Editing an antibody Fv against a YokE-like PH domain protein

The target is a YokE-like PH domain-containing protein from an Anaerolineae bacterium, possibly just one domain of it.

Target sequence: MGEKLSLEKIQRELSQHLEPGETLLVCGYGAIGVKSCYIGLSDRRLLLNERTLRDESKGLEEIPLADIAEAQIKKPRLFPLDMYLAGLLMKQRRLWIRTHSGRRLEITLQKLLPVKGNETVAERIMAELQARVPGLAQSS

Starting Fv: VH: EVQLVESGGGLVQPGGSLRLSCAASGFTYSGNYTHWVRQAPGKGLEWVAAINANSGSTYYADSVKGRFTISADTSKNTAYLQMNSLRAEDTAVYYCSRVDTENQQLVWGQGTLVTVSS VL: DIQMTQSPSSLSASVGDRVTITCRASQDIIFYLAWYQQKPGKAPKLLIYSAYNLMSGVPSRFSGSRSGTDFTLTISSLQPEDFATYYCQQYLYGPPTFGQGTKVEIK

Predicted structure:
Amino acid sequence: MGEKLSLEKIQRELSQHLEPGETLLVCGYGAIGVKSCYIGLSDRRLLLNERTLRDESKGLEEIPLADIAEAQIKKPRLFPLDMYLAGLLMKQRRLWIRTHSGRRLEITLQKLLPVKGNETVAERIMAELQARVPGLAQSS
Amino acid sequence: EVQLVESGGGLVQPGGSLRLSCAASGFTYSGNYTHWVRQAPGKGLEWVAAINANSGSTYYADSVKGRFTISADTSKNTAYLQMNSLRAEDTAVYYCSRVDTENQQLVWGQGTLVTVSS
Amino acid sequence: DIQMTQSPSSLSASVGDRVTITCRASQDIIFYLAWYQQKPGKAPKLLIYSAYNLMSGVPSRFSGSRSGTDFTLTISSLQPEDFATYYCQQYLYGPPTFGQGTKVEIK
């Protein structure tokens, strides 16, 4: 029986990828498309750790802060993901990011009881990007 | 306060038609779908259809597509399920349900029984 | 359509027992899973959404968990009012689909 999902587990596993002097600022659990991911923001990069069905790492992807060109927070989609229960998910957030190379990424984040504070992760990531990324574009 | 009330169930022969109503009261947020979910006697739950009264968007389960039509009258806060070409397997209690966003709850009506019997 | 397979179909338990009900999705639905309780003659009641999140007013003895496409509803100490039929439901993909139900009966 594996370790249960928690903010502490996510923080510990993401921290294993940090370099000396690198600080993990925000972490949480989200989805990219239909893939489950541990999401982290350090003082140097965005960390994306896709999880297997057994909640094991499928590898770490990173996006250096310097490569982020635009970011915005979008409201929940009503279709097709949440048609039946959408009104319970009004605090869900879609963190959208575009890189200078043209890559586009959307991370869905919402309340999850075992991950304390997961409903605030998108806003906290946005605040850190605004503080640390010169010239960040933030249009709706 | 927040309430859904179904009506219109009854006994009908195969091939017949029936219209169900789902009257809503007390909802403050209007953007959520109203859903019909049915339950055959002694069986589990089956989603049937949904409508968003604001956008007019509608969706149907494959088992009822082409036979059932969901609609809404916003002036009466009521959704309707028009059921045509009814079959014995449509026999069920029909519930309507809708999220009450203000109170963060899923609201159900009491159900209305449709019996299709030859 | 996504198939939701519940196990067991029924179980007998005593007040105070720990009860575990399992629901397997036929494909990955992430955490978009709900649990409902239904008593005879009544509409279902939503207990848990997003695999883990208790609805307001649901006793803390109820909990949900996920391991891949296997989802579990646990009642840590069964109470007399918990004898009912329980359904899981996925809502990631249309149409939303329910499991066949698990009847929890008094032993």

Numbering is sequential along each chain. All structures and binding effects here are computed estimates that only experiments could confirm.

The starting design grips a greasy stretch of the target from Phe79 to Leu89. Target Tyr84 sits between the two variable domains, against heavy-chain His35, Val37 and Trp47 and light-chain Gln89 and Pro96, and hydrogen bonds to heavy-chain Ser97. CDR-H3 covers target Leu85, Gly87 and Leu88. CDR-L1 and CDR-L2 reach a second patch, including target Tyr29, Val34 and Gln110 through Pro114. Each mutant is compared with the parent sequence, meaning the best design so far.

1. The first mutant has light-chain M55F and Q89N. Met55 rests on target Leu88, and Gln89 on target Tyr84. The prediction: probably a much worse binder. Phe55 finds no stable contact, and the shorter Asn89 only grazes Tyr84. The heavy chain gains contacts elsewhere but loses some with target Met83 and Tyr84. The pair seems to loosen the central grip, and the parent sequence stays.

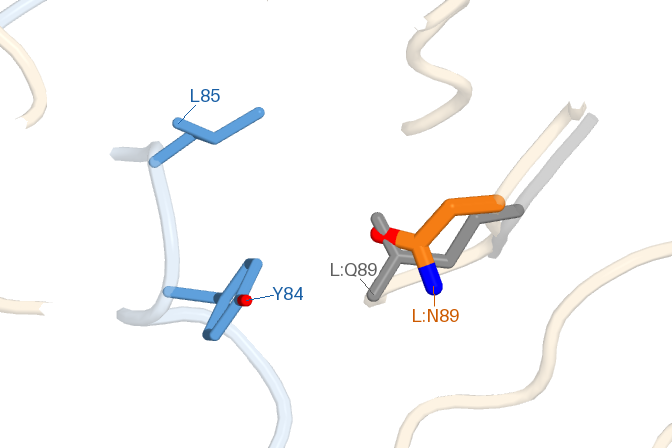
Light-chain Q89N beside target Tyr84 and Leu85, with the old side chain gray, the new one orange and target residues blue. These views use one predicted model apiece and draw its polar contacts as dashes; the text follows the consensus of the predictions, so the two can differ.

2. Heavy-chain Y33V comes with light-chain D28N. Tyr33 lies against target Phe79 and Met83, and Asp28 against target Leu53. Together the edits are predicted to improve binding. Val33 has no consistent contact and heavy-chain Trp47 loses target Tyr84, but Asn28 keeps Leu53 and adds a hydrogen bond to the backbone of target Val34. An amide can donate a hydrogen bond where a carboxylate cannot, which may help, though neither edit is isolated. Both enter the parent sequence.

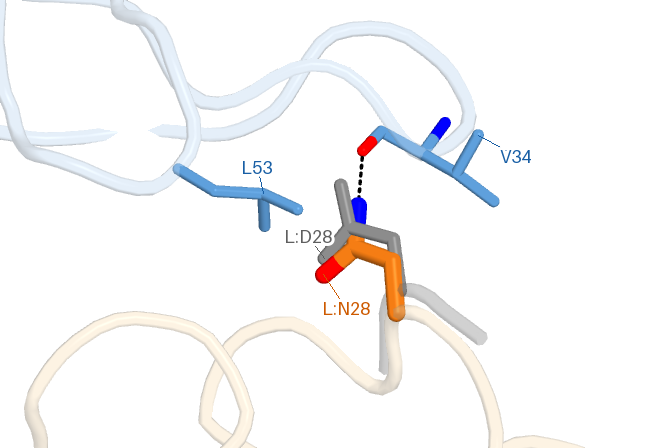
Light-chain D28N with target Val34 and Leu53.

3. Light-chain Y49D and Y52F replace tyrosines that touch target Leu88 and Pro114, respectively. If both are made, binding is expected to be much poorer. Asp49 just brushes target Leu89 and Met90, Phe52 makes only faint contacts, and light-chain Asn53 stops leaning on target Lys111. A short, charged side chain is plausibly poor cover for a leucine. Neither edit is kept.

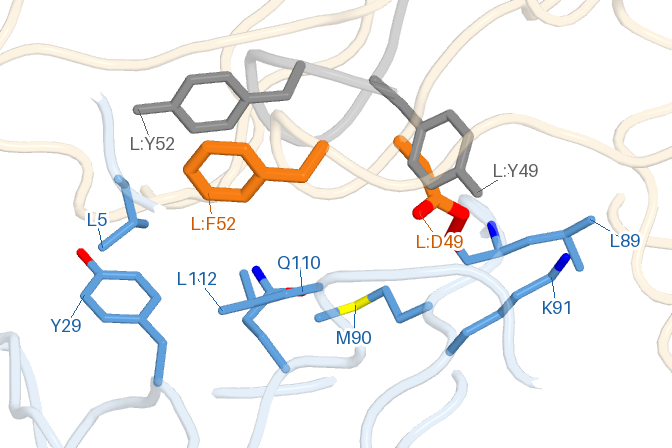
Light-chain Y52F and Y49D among target Leu5, Leu89, Met90, Gln110 and Leu112.

4. Next come light-chain N53Q and M55K. Asn53 hydrogen bonds to the backbone of target Lys111 and Leu113, while Met55 touches target Leu88. As modelled, this one is probably a far weaker binder. No reliable pose emerges, so any explanation is a guess: glutamine may be too long for those backbone bonds, and lysine brings charge to a greasy spot. The parent sequence is unchanged.

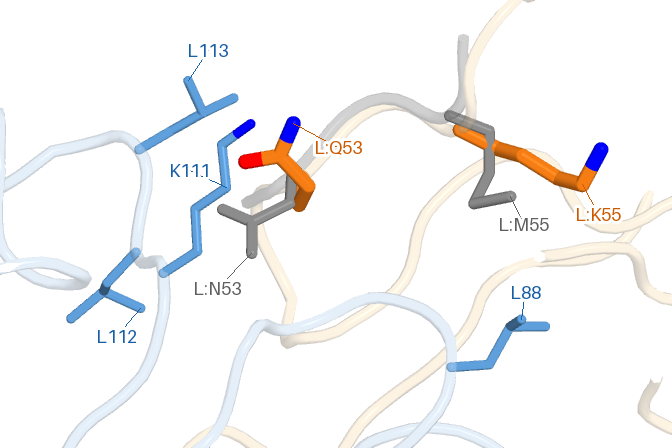
Light-chain N53Q and M55K with target Leu88, Lys111, Leu112 and Leu113.

5. This mutant combines light-chain F31N and N53D. Phe31 nestles against target Tyr29, Gln110 and Leu112, and Asn53 makes the backbone bonds just described. The pair is predicted to impair binding severely. Again the binder cannot be placed with confidence. Asn31 gives up a broad nonpolar face, and Asp53 cannot donate to a backbone carbonyl. Either could matter, and both are dropped.

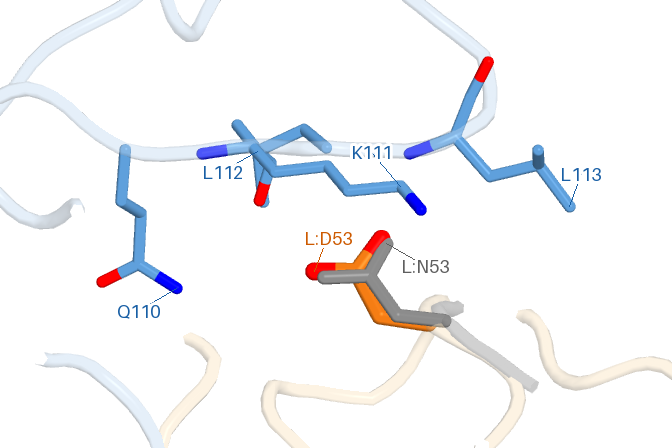
Light-chain N53D, laid onto the earlier design's pose, beside target Gln110 through Leu113.

6. Light-chain L92K and Y93S alter CDR-L3 residues that only skim target Val34 and Leu81. With these edits, binding is expected to be much poorer. The pose shifts, and neither new side chain holds a contact. The faint original contacts do not explain so large a drop. The parent sequence stands.

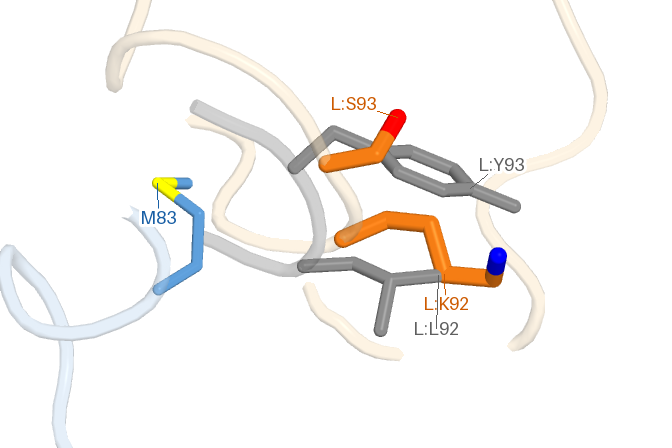
Light-chain L92K and Y93S near target Met83, with the old binder laid onto the new pose.

7. Here light-chain L92K is paired with N28D. Leu92 is at the fringe of the interface, while Asn28 bonds to the target Val34 backbone and touches target Leu53. The computed result: probably a much worse binder. There is no trustworthy pose to inspect. Restoring Asp28 presumably costs the backbone bond, but Lys92 is also suspect after appearing in two poor mutants. Neither carries forward.

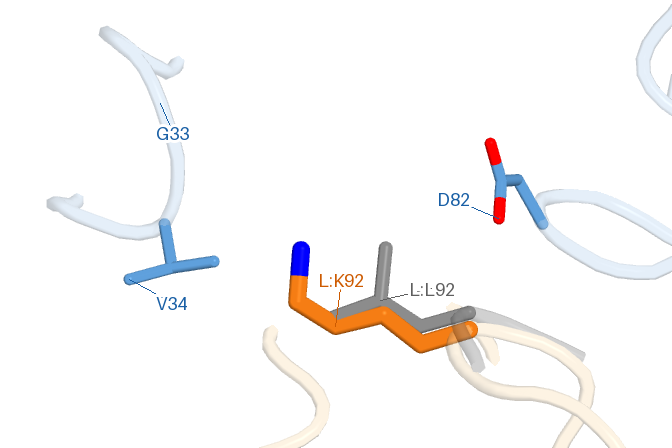
Light-chain L92K, laid onto the earlier design's pose, near target Gly33, Val34 and Asp82.

8. Heavy-chain V33P joins light-chain F31W. Val33 has no regular partner, and Phe31 contacts target Tyr29, Gln110 and Leu112. The combination is predicted to improve binding. Pro33 settles against target Leu81. Trp31 keeps the old contacts, extends to target Gly30 and Ala31, and hydrogen bonds to Gln110, although light-chain Arg66 loses its bond to Tyr29. The indole's larger face and NH donor seem to suit this patch, but proline may share the credit. This becomes the parent sequence.

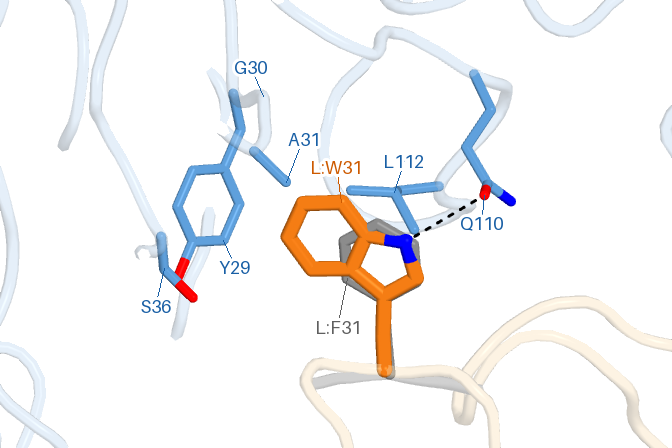
Light-chain F31W with target Tyr29, Gly30, Ala31, Gln110 and Leu112.

9. The edits are light-chain Y52L and L92E. Tyr52 spans target Leu5, Leu112 and Pro114, and Leu92 grazes target Asp82. If they are made, binding is expected to be far poorer. The pose is too uncertain to read. Leucine may cover less of the patch than a ring does, and Glu92 could repel Asp82. Both are discarded.

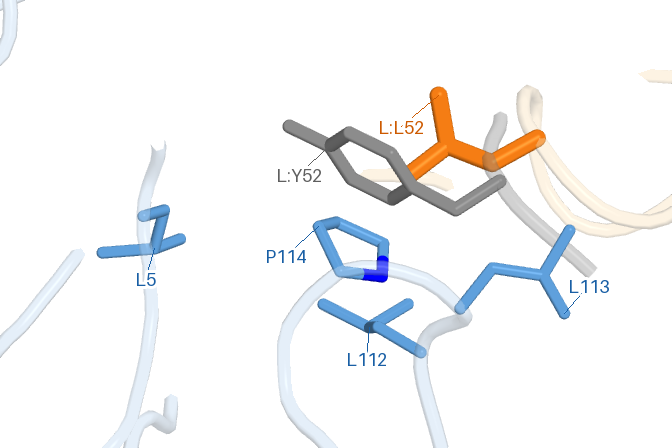
Light-chain Y52L with target Leu5, Leu112, Leu113 and Pro114.

10. Heavy-chain Y59M accompanies light-chain I30D. Tyr59 lies on target Leu81, and Ile30 on target Val34. Going by the prediction, this is probably a much weaker binder. Met59 merely brushes target Asp82, and Asp30 has no lasting contact. The hydrogen bonds from light-chain Asn28 and Trp31 also vanish, and light-chain Tyr32 loses target Leu89. That suggests a charge in place of Ile30 unsettles CDR-L1, though losing Tyr59 may hurt too. The parent sequence stays.

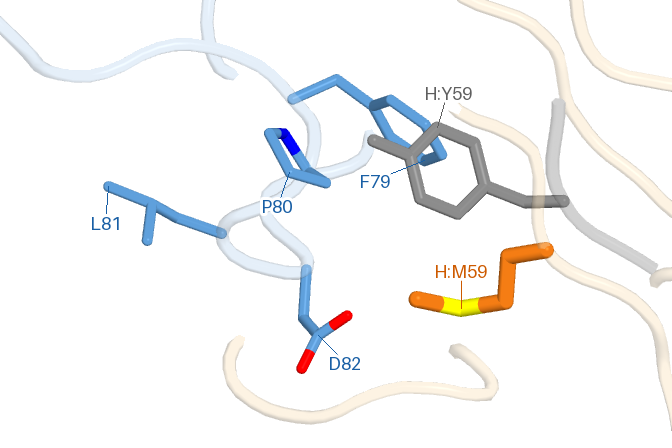
Heavy-chain Y59M with target Phe79, Pro80, Leu81 and Asp82.

11. Now take light-chain Y32K and Y52N. Tyr32 touches target Met83 and Leu89 and hydrogen bonds to target Gln92, while Tyr52 covers target Leu5, Leu112 and Pro114. The edits are predicted to impair binding greatly. No dependable pose results. Swapping both rings for polar side chains likely leaves these nonpolar surfaces poorly covered, so neither edit is retained.

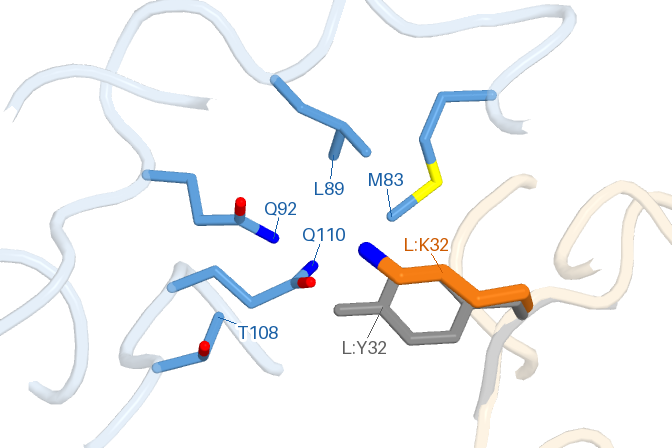
Light-chain Y32K, laid onto the earlier design's pose, near target Met83, Leu89 and Gln92.

12. Light-chain Y52F is combined with Y93S. Tyr52 sits as before, and Tyr93 lightly touches target Val34 and Asp82. With both made, binding is expected to be comparable. Phe52 keeps the same partners, and Ser93 still skims Asp82. The hydroxyl at 52 and the ring at 93 look dispensable. That points toward Y49D in mutant 3 and L92K in mutant 6, although those had a different background. The parent sequence is kept.

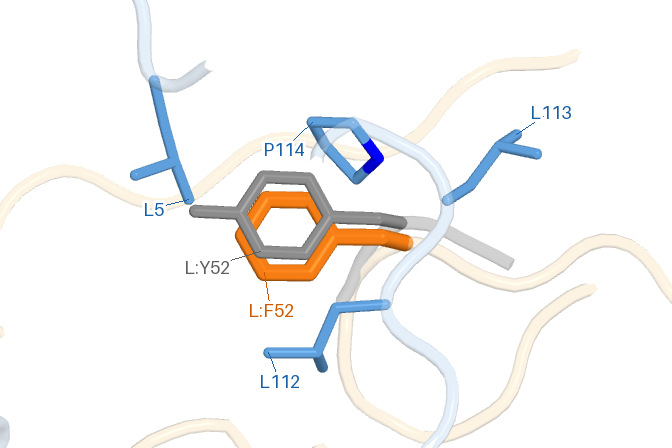
Light-chain Y52F with target Leu5, Leu112, Leu113 and Pro114.

13. Heavy-chain Q104H comes with light-chain Y52L. Gln104 bonds to the target Gly87 backbone and touches target Leu88, and Tyr52 covers target Leu5, Leu112 and Pro114. The prediction: probably a far worse binder. His104 keeps Leu88 but loses the bond, Leu52 reaches only Pro114, and light-chain Trp31 loses its bond to target Gln110. This fits a need for a ring at 52, though the histidine may contribute. Neither is adopted.

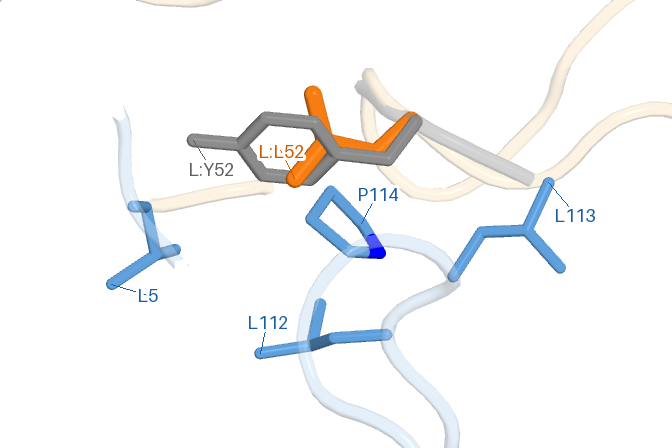
Light-chain Y52L beside target Leu5, Leu112, Leu113 and Pro114.

14. Light-chain N28Y and I30Y both fall in CDR-L1. Asn28 bonds to the target Val34 backbone and touches target Leu53, while Ile30 rests on Val34. The pair is predicted to weaken binding a great deal. Yet Tyr28 keeps Leu53 and bonds to target Ser36, and Tyr30 both touches Val34 and bonds to its backbone. The contacts do not account for the drop, though two bulky rings might strain the loop. The parent sequence remains.

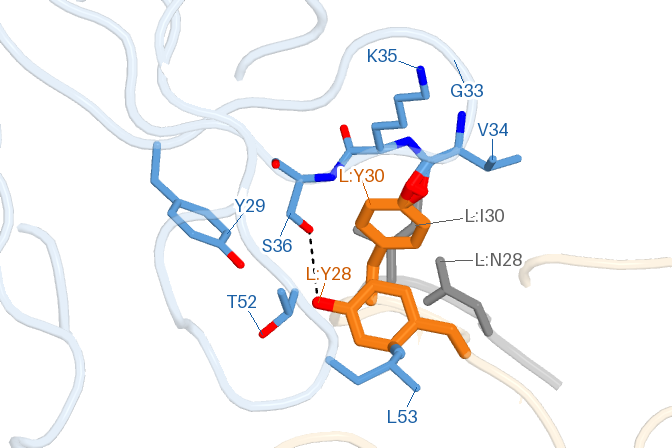
Light-chain I30Y and N28Y with target Val34, Ser36 and Leu53.

The best design overall is mutant 8, with heavy-chain Y33P and light-chain D28N and F31W relative to the start. It is predicted to bind far better than the starting design, with a confidently modelled interface.

Final sequence: VH: EVQLVESGGGLVQPGGSLRLSCAASGFTYSGNPTHWVRQAPGKGLEWVAAINANSGSTYYADSVKGRFTISADTSKNTAYLQMNSLRAEDTAVYYCSRVDTENQQLVWGQGTLVTVSS VL: DIQMTQSPSSLSASVGDRVTITCRASQNIIWYLAWYQQKPGKAPKLLIYSAYNLMSGVPSRFSGSRSGTDFTLTISSLQPEDFATYYCQQYLYGPPTFGQGTKVEIK

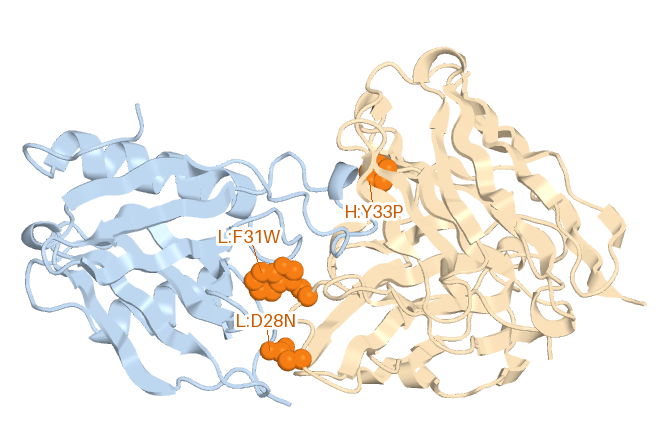
The whole final complex, with the target pale blue, the binder pale orange and side chains that differ from the start as orange spheres.

So what does this target want? The predictions favor a snug pocket for target Tyr84, lined by heavy-chain His35, Val37 and Trp47 and light-chain Gln89, Tyr91 and Pro96, with heavy-chain Ser97 supplying a hydrogen bond. Most of that pocket was never varied. They also favor nonpolar cover for target Leu81, Leu85, Leu88 and Leu89, from heavy-chain Pro33, Tyr59, Val99 and Leu106 and light-chain Tyr32, Tyr49 and Met55.

On the second patch, they favor tryptophan at light-chain 31, an aromatic ring at light-chain 52 and isoleucine at light-chain 30. Amides at light-chain 28 and 53 and heavy-chain 104 make hydrogen bonds to the target backbone.

The predictions weigh against shrinking the light-chain aromatics that cover nonpolar patches, putting tyrosines at both light-chain 28 and 30, or adding charge, even at peripheral light-chain 92. Every mutant introducing Asp, Glu or Lys is predicted to bind much worse, although all edits came in pairs, so each single-position preference is an inference.